# A minibinder against a Fur family transcriptional regulator

The target was a Fur family transcriptional regulator.

Target sequence: MREIKMKEYLKKFEEICRQHGIKVTPQRLAIYRELLTSKDHPSAVNIYEKVKEYFPHISLDTVNRTLLLFADLGLAQIIEGRGDPKRFDPNLSPHHHFRCIKCGRIIDFYCQEYDQLKVPEDLQKKYIITRMRVNIEGICDECQKKTS

Starting binder sequence: SFEDNMPGNEGLSPEEKKERTKRVMYFLLELFFMLLYRQYLSLKKEGKSEKEIREFLEEQYNYGLKELKEAGAPEEYIEKFKEMFEEFMKEVFQ

Predicted complex (target, then binder):
């Protein structure tokens, strides 16, 4: 089941790279693989530390520029937070986020009721709407244990 | 040795070199087949016949096998590469 999802993402990766004339190199593919297999919406530093194990001479700048390229191509989305490093979300399926305000964990969750939320009519009349996502902030279970 | 020539193994103990080399080699083999899958998809989009695609994939496999042997890769990695190719071909041509 996870293998089926990996092949789906690789197919999209190939098509998008081909459409934009982007060369697929071993380093770029390795960065994309690590992004896809991360469970915690990694920053560029997180990806760099993992990819460096396989490509010891890769620079953080190369990893960062590659992740930004992926975001520009629509292969990932940048998750913004106040003062936090950029985090990268490769999950292109409709989903929503919980963010812990104590540790910064970002957790994907799925909620059909939230997927059905209607964009306010006045926004639809004025703007082209490309995405709506619910973001919930709070204190995660691990951080609650530390405060007890 | 093969492990001594692996980039990033500098300063590691012999046991650490062996463990890291295995992790790196299996990862690189995985990347080879991810890239090969991309090439397979591209050839299918171009309308190549199954025969043409098989010949291309086998040519890439033979080149990769030659490179592994010329680099002095331990037999373990050569056998893993062969196994992964058999699985790859079975998967794409079911």
């Amino acid at each position: 089941m996870r293998e089926i999802k990996m092949k789906e993402y690789l197919k999209k990766f190939e098509e998008i790279c081909r459409q934009h004339g982007i060369k697929v190199t071993p380093q770029r593919l390795a960065i994309y693989r690590e992004l896809l297999t991360s469970k915690d919406h990694p920053s560029a530093v997180n990806i760099y530390e993992k990819v460096k194990e396989y490509f010891p001479h890769i620079s953080l700048d190369t990893v960062n520029r590659t992740l930004l390229l992926f975001a520009d191509l629509g292969l990932a989305q940048i998750i913004e937070g106040r003062g936090d490093p950029k985090r990268f979300d490769p999950n292109l399926s409709p989903h929503h986020h919980f963010r812990c305000i104590k540790c910064g964990r970002i957790i994907d969750f799925y909620c059909q009721e939230y997927d059905q939320l209607k964009v306010p009519e006045d926004l639809q009349k004025k703007y082209i709407i490309t995405r709506m996502r619910v973001n919930i902030e709070g204190i995660c279970d691990e951080c609650q244990k530390k405060t007890s | 040795s093969f492990e001594d020539n692996m980039p990033g193994n500098e300063g590691l103990s012999p046991e650490e070199k062996k463990e890291r080399t295995k992790r790196v080699m299996y990862f690189l083999l995985e990347l080879f087949f991810m890239l090969l899958y991309r090439q397979y998809l591209s050839l299918k989009k171009e309308g190549k016949s199954e025969k043409e695609i098989r010949e291309f994939l086998e040519e890439q496999y033979n080149y990769g096998l030659k490179e592994l042997k010329e680099a002095g890769a331990p037999e373990e990695y050569i056998e893993k590469f062969k196994e992964m190719f058999e699985e790859f071909m079975k998967e794409v041509f079911q």

All structures, and every judgment of how a mutation affected binding, were computed rather than measured.

## Along the binder's first helix

The first candidate carried R23T in helix 1 and, checked in silico, looked like a downgrade. It exchanged a long, positive side chain for a short, neutral one. Neither it nor the starting design could be placed reliably on the target, so contacts could not explain the difference. The starting design remained the parent sequence.

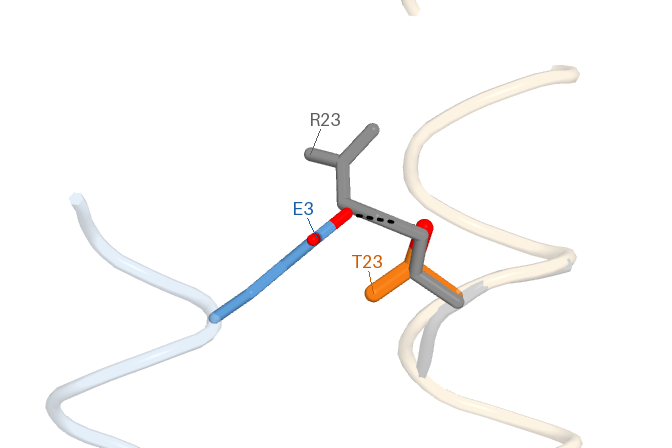
R23T near target E3, with the old binder laid onto the new pose; close-ups show the old side chain in gray, the new in orange and target residues in blue. In every panel, a dashed line is a polar contact in that particular model; the text counts only contacts that most of the models share.

The next candidate combined R38P and K45H, which on this prediction made binding far stronger. A defined complex emerged, with binder P38 against target E14 and binder H45 touching and hydrogen bonding to target R18. Removing two positive charges may have eased the approach to a target helix rich in lysine and arginine, although neither mutation could be credited alone. Both entered the parent sequence.

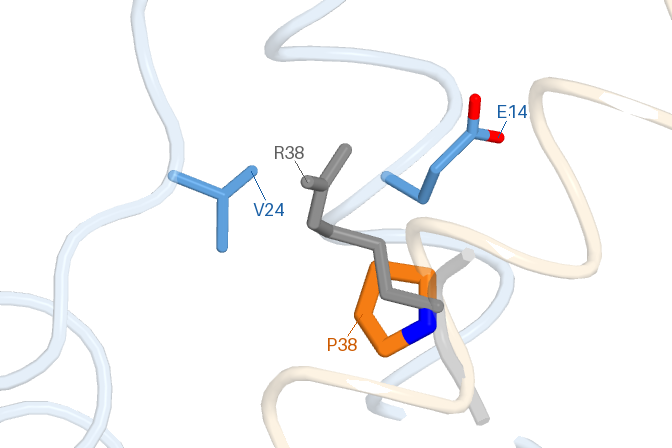
R38P with target E14 and V24.

For L31V, the computed verdict was destabilizing for binding. Binder L31 had reached target P26, L29, A30 and F55, whereas valine reached only P26, and binder F27 also lost touch with target F55. Valine, one carbon shorter, apparently could not span this hydrophobic patch. Leucine was retained.

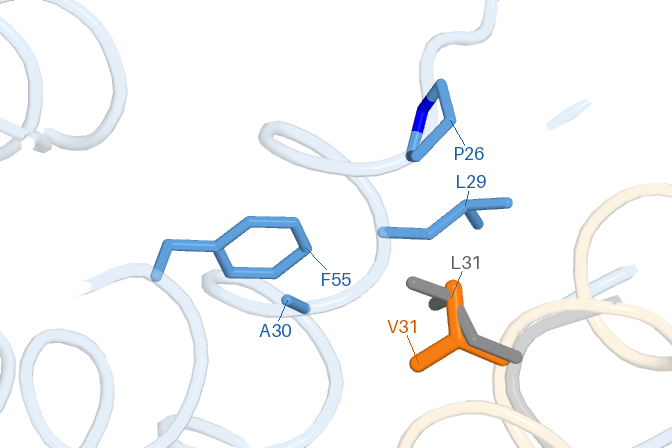
L31V among target P26, L29, A30 and F55.

With P7A and Y37N together, the binder was predicted to be far looser than the parent sequence. Binder P7, in a loop, had only grazed target P56, while Y37 in helix 1 had rested on target K7 and L10. The candidate had no dependable placement and was dropped. Loss of the aromatic ring was a plausible cause, but the mutations were not tested separately.

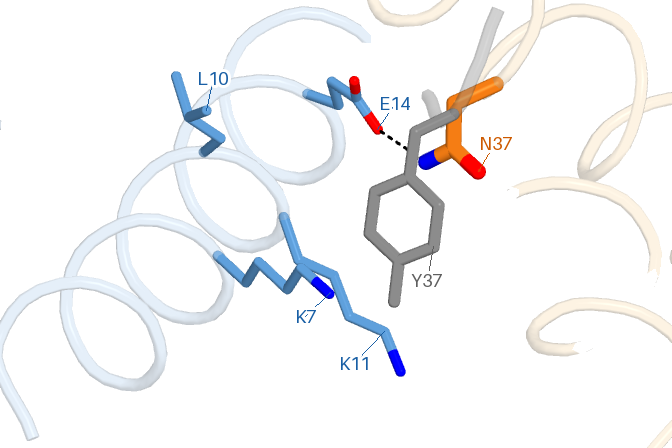
Y37N beside target K7, L10, K11 and E14.

The F27T candidate was modelled as a stronger binder than the parent sequence. Phenylalanine had touched target A30, R33, Y54 and F55, and threonine kept only Y54. Around it, binder V24 and L28 gained contact with target Y54, while binder L31 traded target P26, L29 and F55 for R33. The smaller side chain may have let the neighboring stretch of helix settle against the tyrosine. F27T was carried forward.

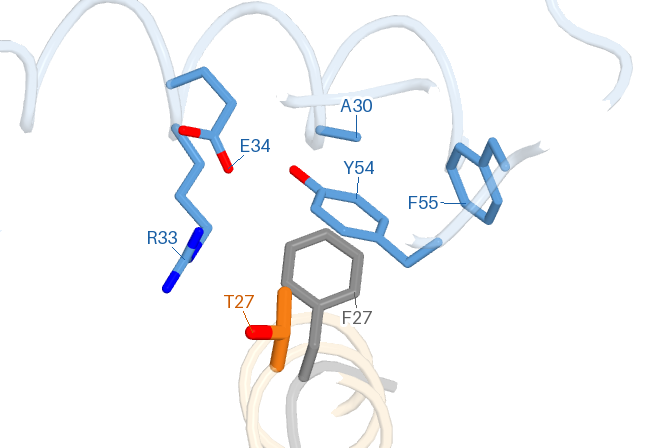
F27T with target A30, R33, E34, Y54 and F55.

## The second helix and the charged contacts

Checked in silico, A71D looked like a large downgrade. Binder A71, in helix 2, had made no persistent contact with the target, yet aspartate there left the complex poorly defined. Interface contacts did not explain this; the new charge may have disturbed the binder's own fold. Alanine stayed.

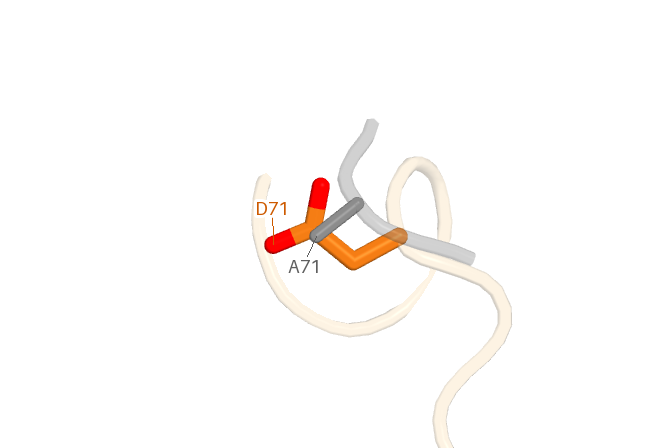
A71D, with no target residue close enough to be drawn.

Pairing E30R with P38S made predicted binding far weaker. Binder E30 had lain against target R33 in a salt bridge, and arginine instead put two positive charges close together. Binder S38 only brushed target E14 and V24. Among other shifts, binder R20 lost its hydrogen bond to the backbone of target E53, and binder L31 exchanged target R33 and Y54 for F55. Charge repulsion was the natural suspect, though this pair alone could not establish it. The parent sequence was unchanged.

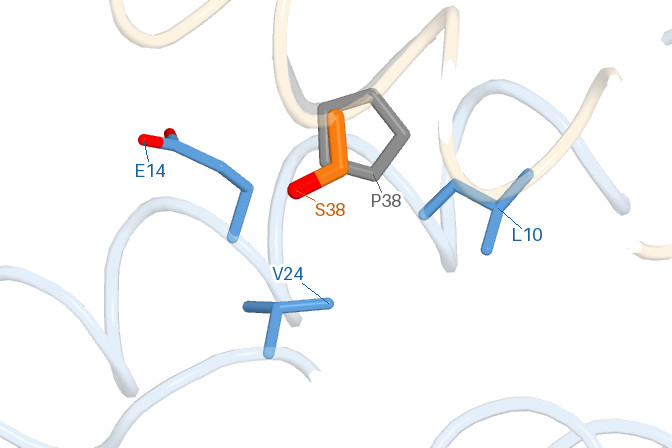
P38S near target L10, E14 and V24.

For H45Y with E91W, the computed verdict was destabilizing for binding. Tyrosine preserved the histidine's packing and hydrogen bond with target R18. In helix 3, tryptophan replaced the salt bridge from binder E91 to target K7 with packing against K7 and K11. Binder M34, Y37 and L41 also lost contact with target M6, K7 and K11, respectively. The bulky ring may have been a poor substitute for a charge pair, but its effect was not isolated. Neither mutation was kept.

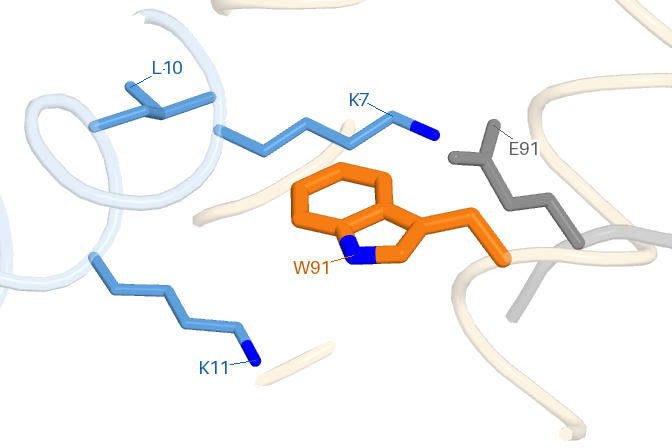
E91W beside target K7, L10 and K11.

The candidate carrying E30K and L41I was expected to bind far more loosely than the parent sequence and was set aside. Binder E30 had paired with target R33, and binder L41 had lain along target K11 and E14; afterwards, no reliable arrangement was found. Lysine, like arginine, would bring a positive charge toward R33, although the different branching of isoleucine could also have contributed.

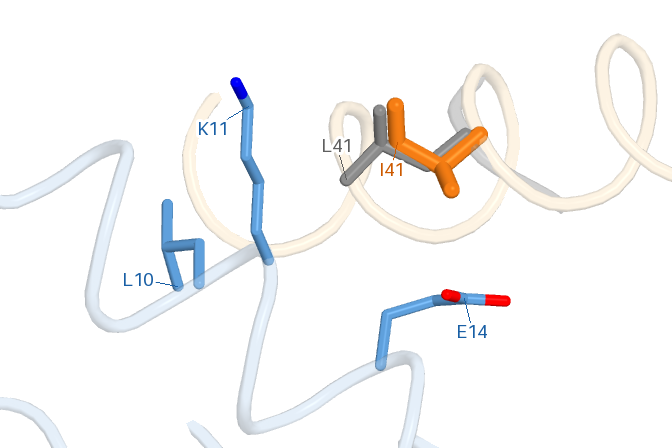
L41I with target L10, K11 and E14, the candidate laid onto the earlier design's pose.

## The middle of the binding face

The L35V candidate was predicted to bind about as well as the parent sequence. Leucine had touched target V24, P26 and L29, and valine retained the last two. Elsewhere, binder S42 gained a hydrogen bond to target E14, binder L31 moved from target R33 and Y54 to L29 and F55, and binder E30 lost its packing against R33. These gains and losses seemed to balance, and L35 was retained.

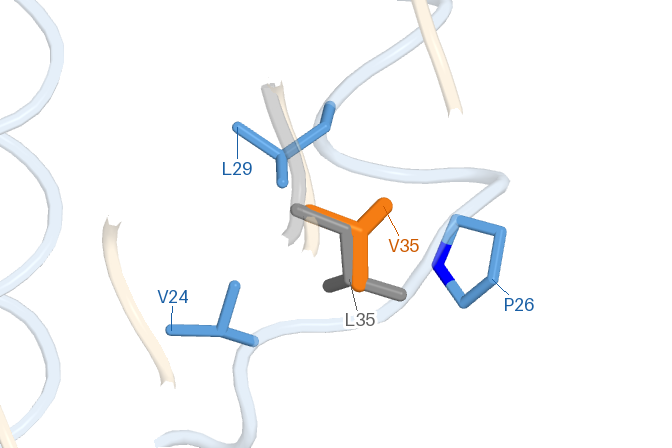
L35V against target V24, P26 and L29.

Y37W, assessed in silico, looked like a downgrade. The binder's tyrosine had covered target K7, L10 and K11, but tryptophan reached only K7 and L10. Binder E30 and L41 lost packing against target R33 and E14, respectively, although binder P7 gained target P56. The larger ring perhaps fitted less neatly and nudged the helix. Tyrosine stayed.

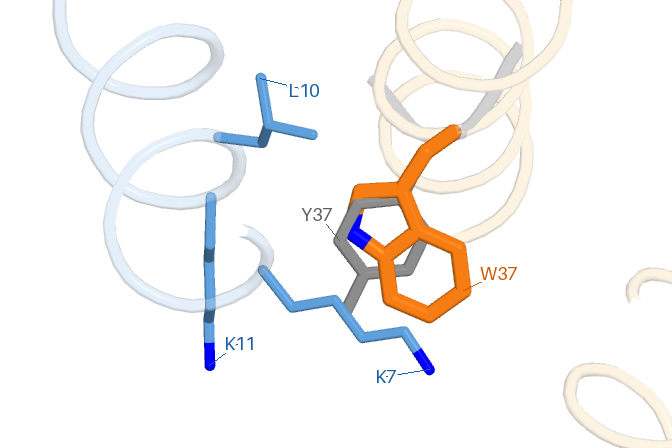
Y37W alongside target K7, L10 and K11.

R23M and L31I together made binding far weaker in the prediction. Binder R23 had only skimmed target E53, while binder L31 had sat against target A30, R33 and Y54. The candidate could not be positioned with confidence and was not kept. Isoleucine, like valine, branches next to the backbone, a shape that may suit position 31 poorly. However, replacing R23 had also been unfavorable earlier, so either mutation could have been responsible.

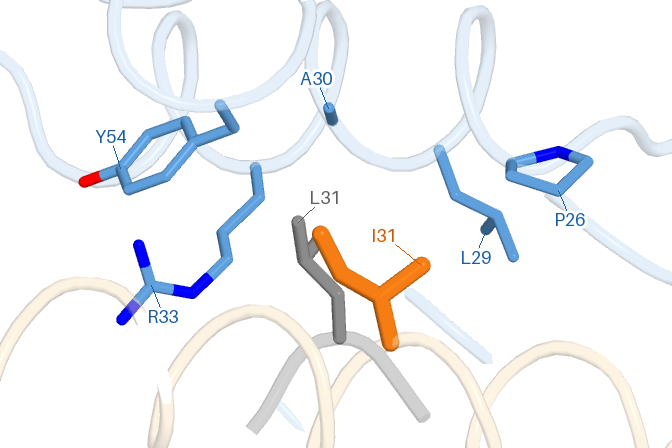
L31I among target P26, L29, A30, R33 and Y54.

For E30G, the computed verdict was strongly destabilizing for binding. Glycine removed the side chain that had packed and formed a salt bridge with target R33, and no well-defined complex remained. Because no positive charge was introduced, the result suggested that glutamate contributed something of its own, though glycine's tendency to weaken helices may also have mattered. Binder E30 was retained.

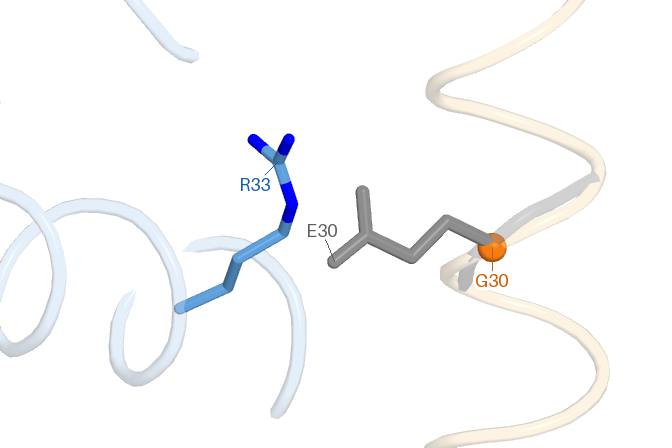
E30G opposite target R33, the candidate laid onto the earlier design's pose.

## Opposite target E14

With P38S alone, the binder was predicted to be tighter than the parent sequence. Proline had pressed against target E14, whereas serine made only glancing contact with E14 and V24. Binder L31 added target L29 and F55, and binder P7 met target P56, while binder M34 lost target M6. Serine restores the backbone NH that proline lacks, which may have let helix 1 seat itself better. P38S joined the parent sequence. Since the earlier E30R and P38S candidate differed from this one only at position 30, its decline could now be traced to E30R.

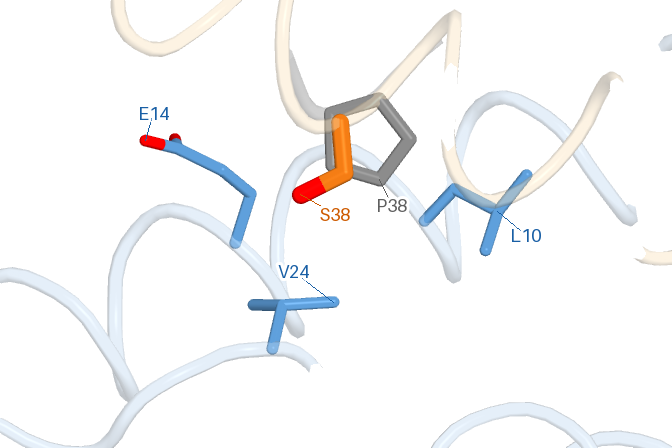
P38S with target L10, E14 and V24.

The L41E candidate was modelled as a weaker binder than the parent sequence. Glutamate touched target K11 and E14, just as leucine had. Binder S38 gained packing against E14, and the salt bridge to target E53 passed from binder R20 to R23. These contacts offered no clear explanation, but an acidic group near E14 and the loss of nonpolar surface could both have been costly. Leucine stayed.

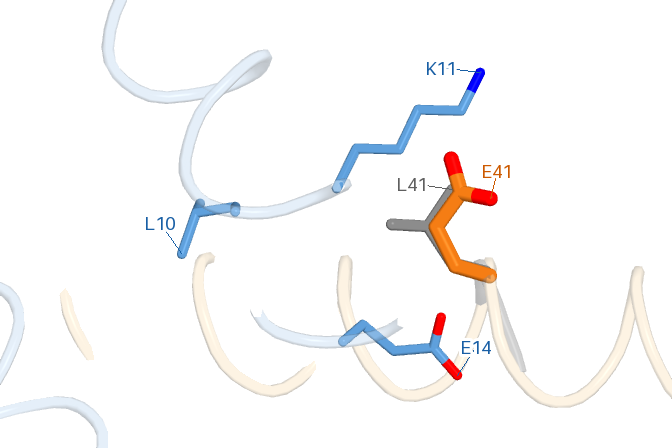
L41E beside target L10, K11 and E14.

## Around target L29, R33 and Y54

Checked in silico, L31P looked like a severe downgrade. Binder L31 by now touched target L29, A30, R33, Y54 and F55, and with proline the binder had no trustworthy placement. Proline lacks leucine's reach and can bend a helix, so it probably compromised both the packing and the backbone supporting it. The mutation was not kept.

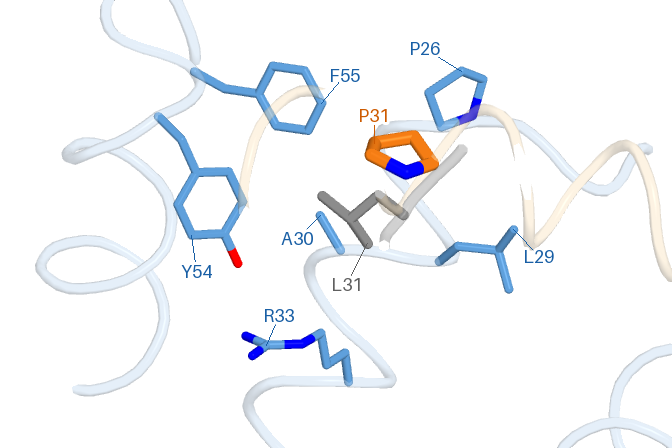
L31P with target P26, L29, A30, R33, Y54 and F55, the candidate laid onto the earlier design's pose.

T27Q left predicted binding about the same. Glutamine maintained the contact with target Y54 and added a backbone hydrogen bond with target R33, while binder R23 gained a salt bridge to target E53. Such polar interactions compete with water, which may be why they brought no clear benefit. Threonine remained in the parent sequence.

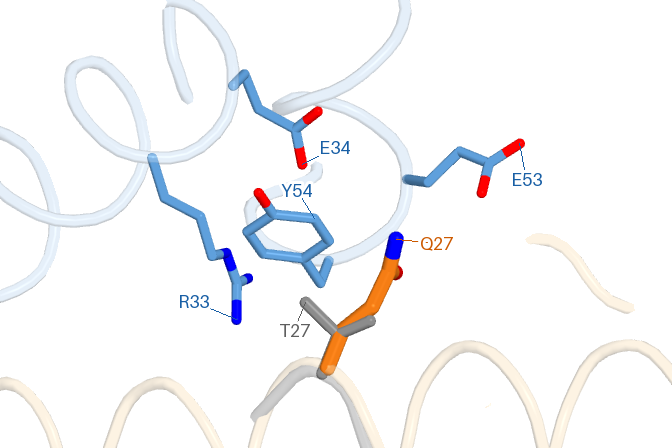
T27Q near target R33, E34, E53 and Y54.

For M34D, the computed verdict was strongly destabilizing for binding. The binder's methionine had stretched across target L10, L29 and R33. Aspartate made no lasting contact, and the binder adopted a different pose. A short, charged side chain was presumably too costly to bury against two leucines, even with an arginine nearby. Methionine was retained.

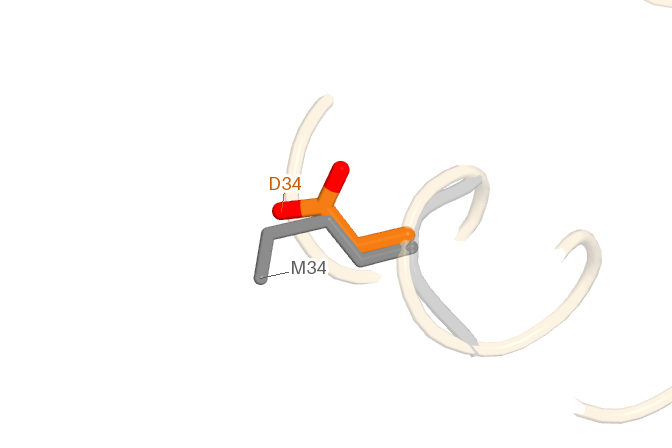
M34D, with the old binder laid onto the new pose and no target residue close enough to be drawn.

## The interface as a whole

The best design was the candidate made by adding P38S alone. It differed from the start by F27T, R38S (by way of proline) and K45H, and was predicted to bind far better, with a confidently modelled interface.

Final binder sequence: SFEDNMPGNEGLSPEEKKERTKRVMYTLLELFFMLLYSQYLSLKHEGKSEKEIREFLEEQYNYGLKELKEAGAPEEYIEKFKEMFEEFMKEVFQ

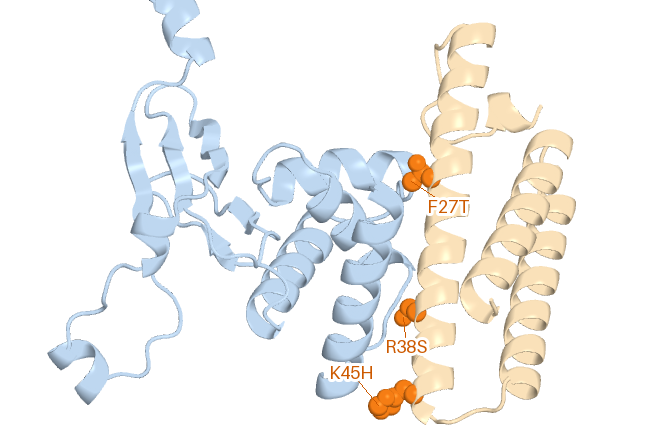
The final complex, with the target in pale blue, the binder in pale orange and side chains that differ from the start as orange spheres.

The predictions favored a binder whose first helix presented a nonpolar center. Binder L31 covered target L29, A30, R33, Y54 and F55, binder M34 bridged target L10, L29 and R33, and binder L35, where valine was tolerated, met target V24, P26 and L29. Farther along, tyrosine at 37 and leucine at 41 suited the target surface formed by K7, L10, K11 and E14. In the other direction, binder V24, T27 and L28 gathered around target Y54. Threonine or glutamine served at 27, and serine was preferred to proline at 38.

Complementary polar groups surrounded this center. Binder E30 paired with target R33, binder R20 with target E53 and binder E91 with target K7, while binder H45 hydrogen bonded to target R18. The predictions argued against a positive charge or glycine at binder position 30, valine or proline at 31, phenylalanine at 27, tryptophan at 37, and acidic side chains at 34, 41 or, away from the interface, 71.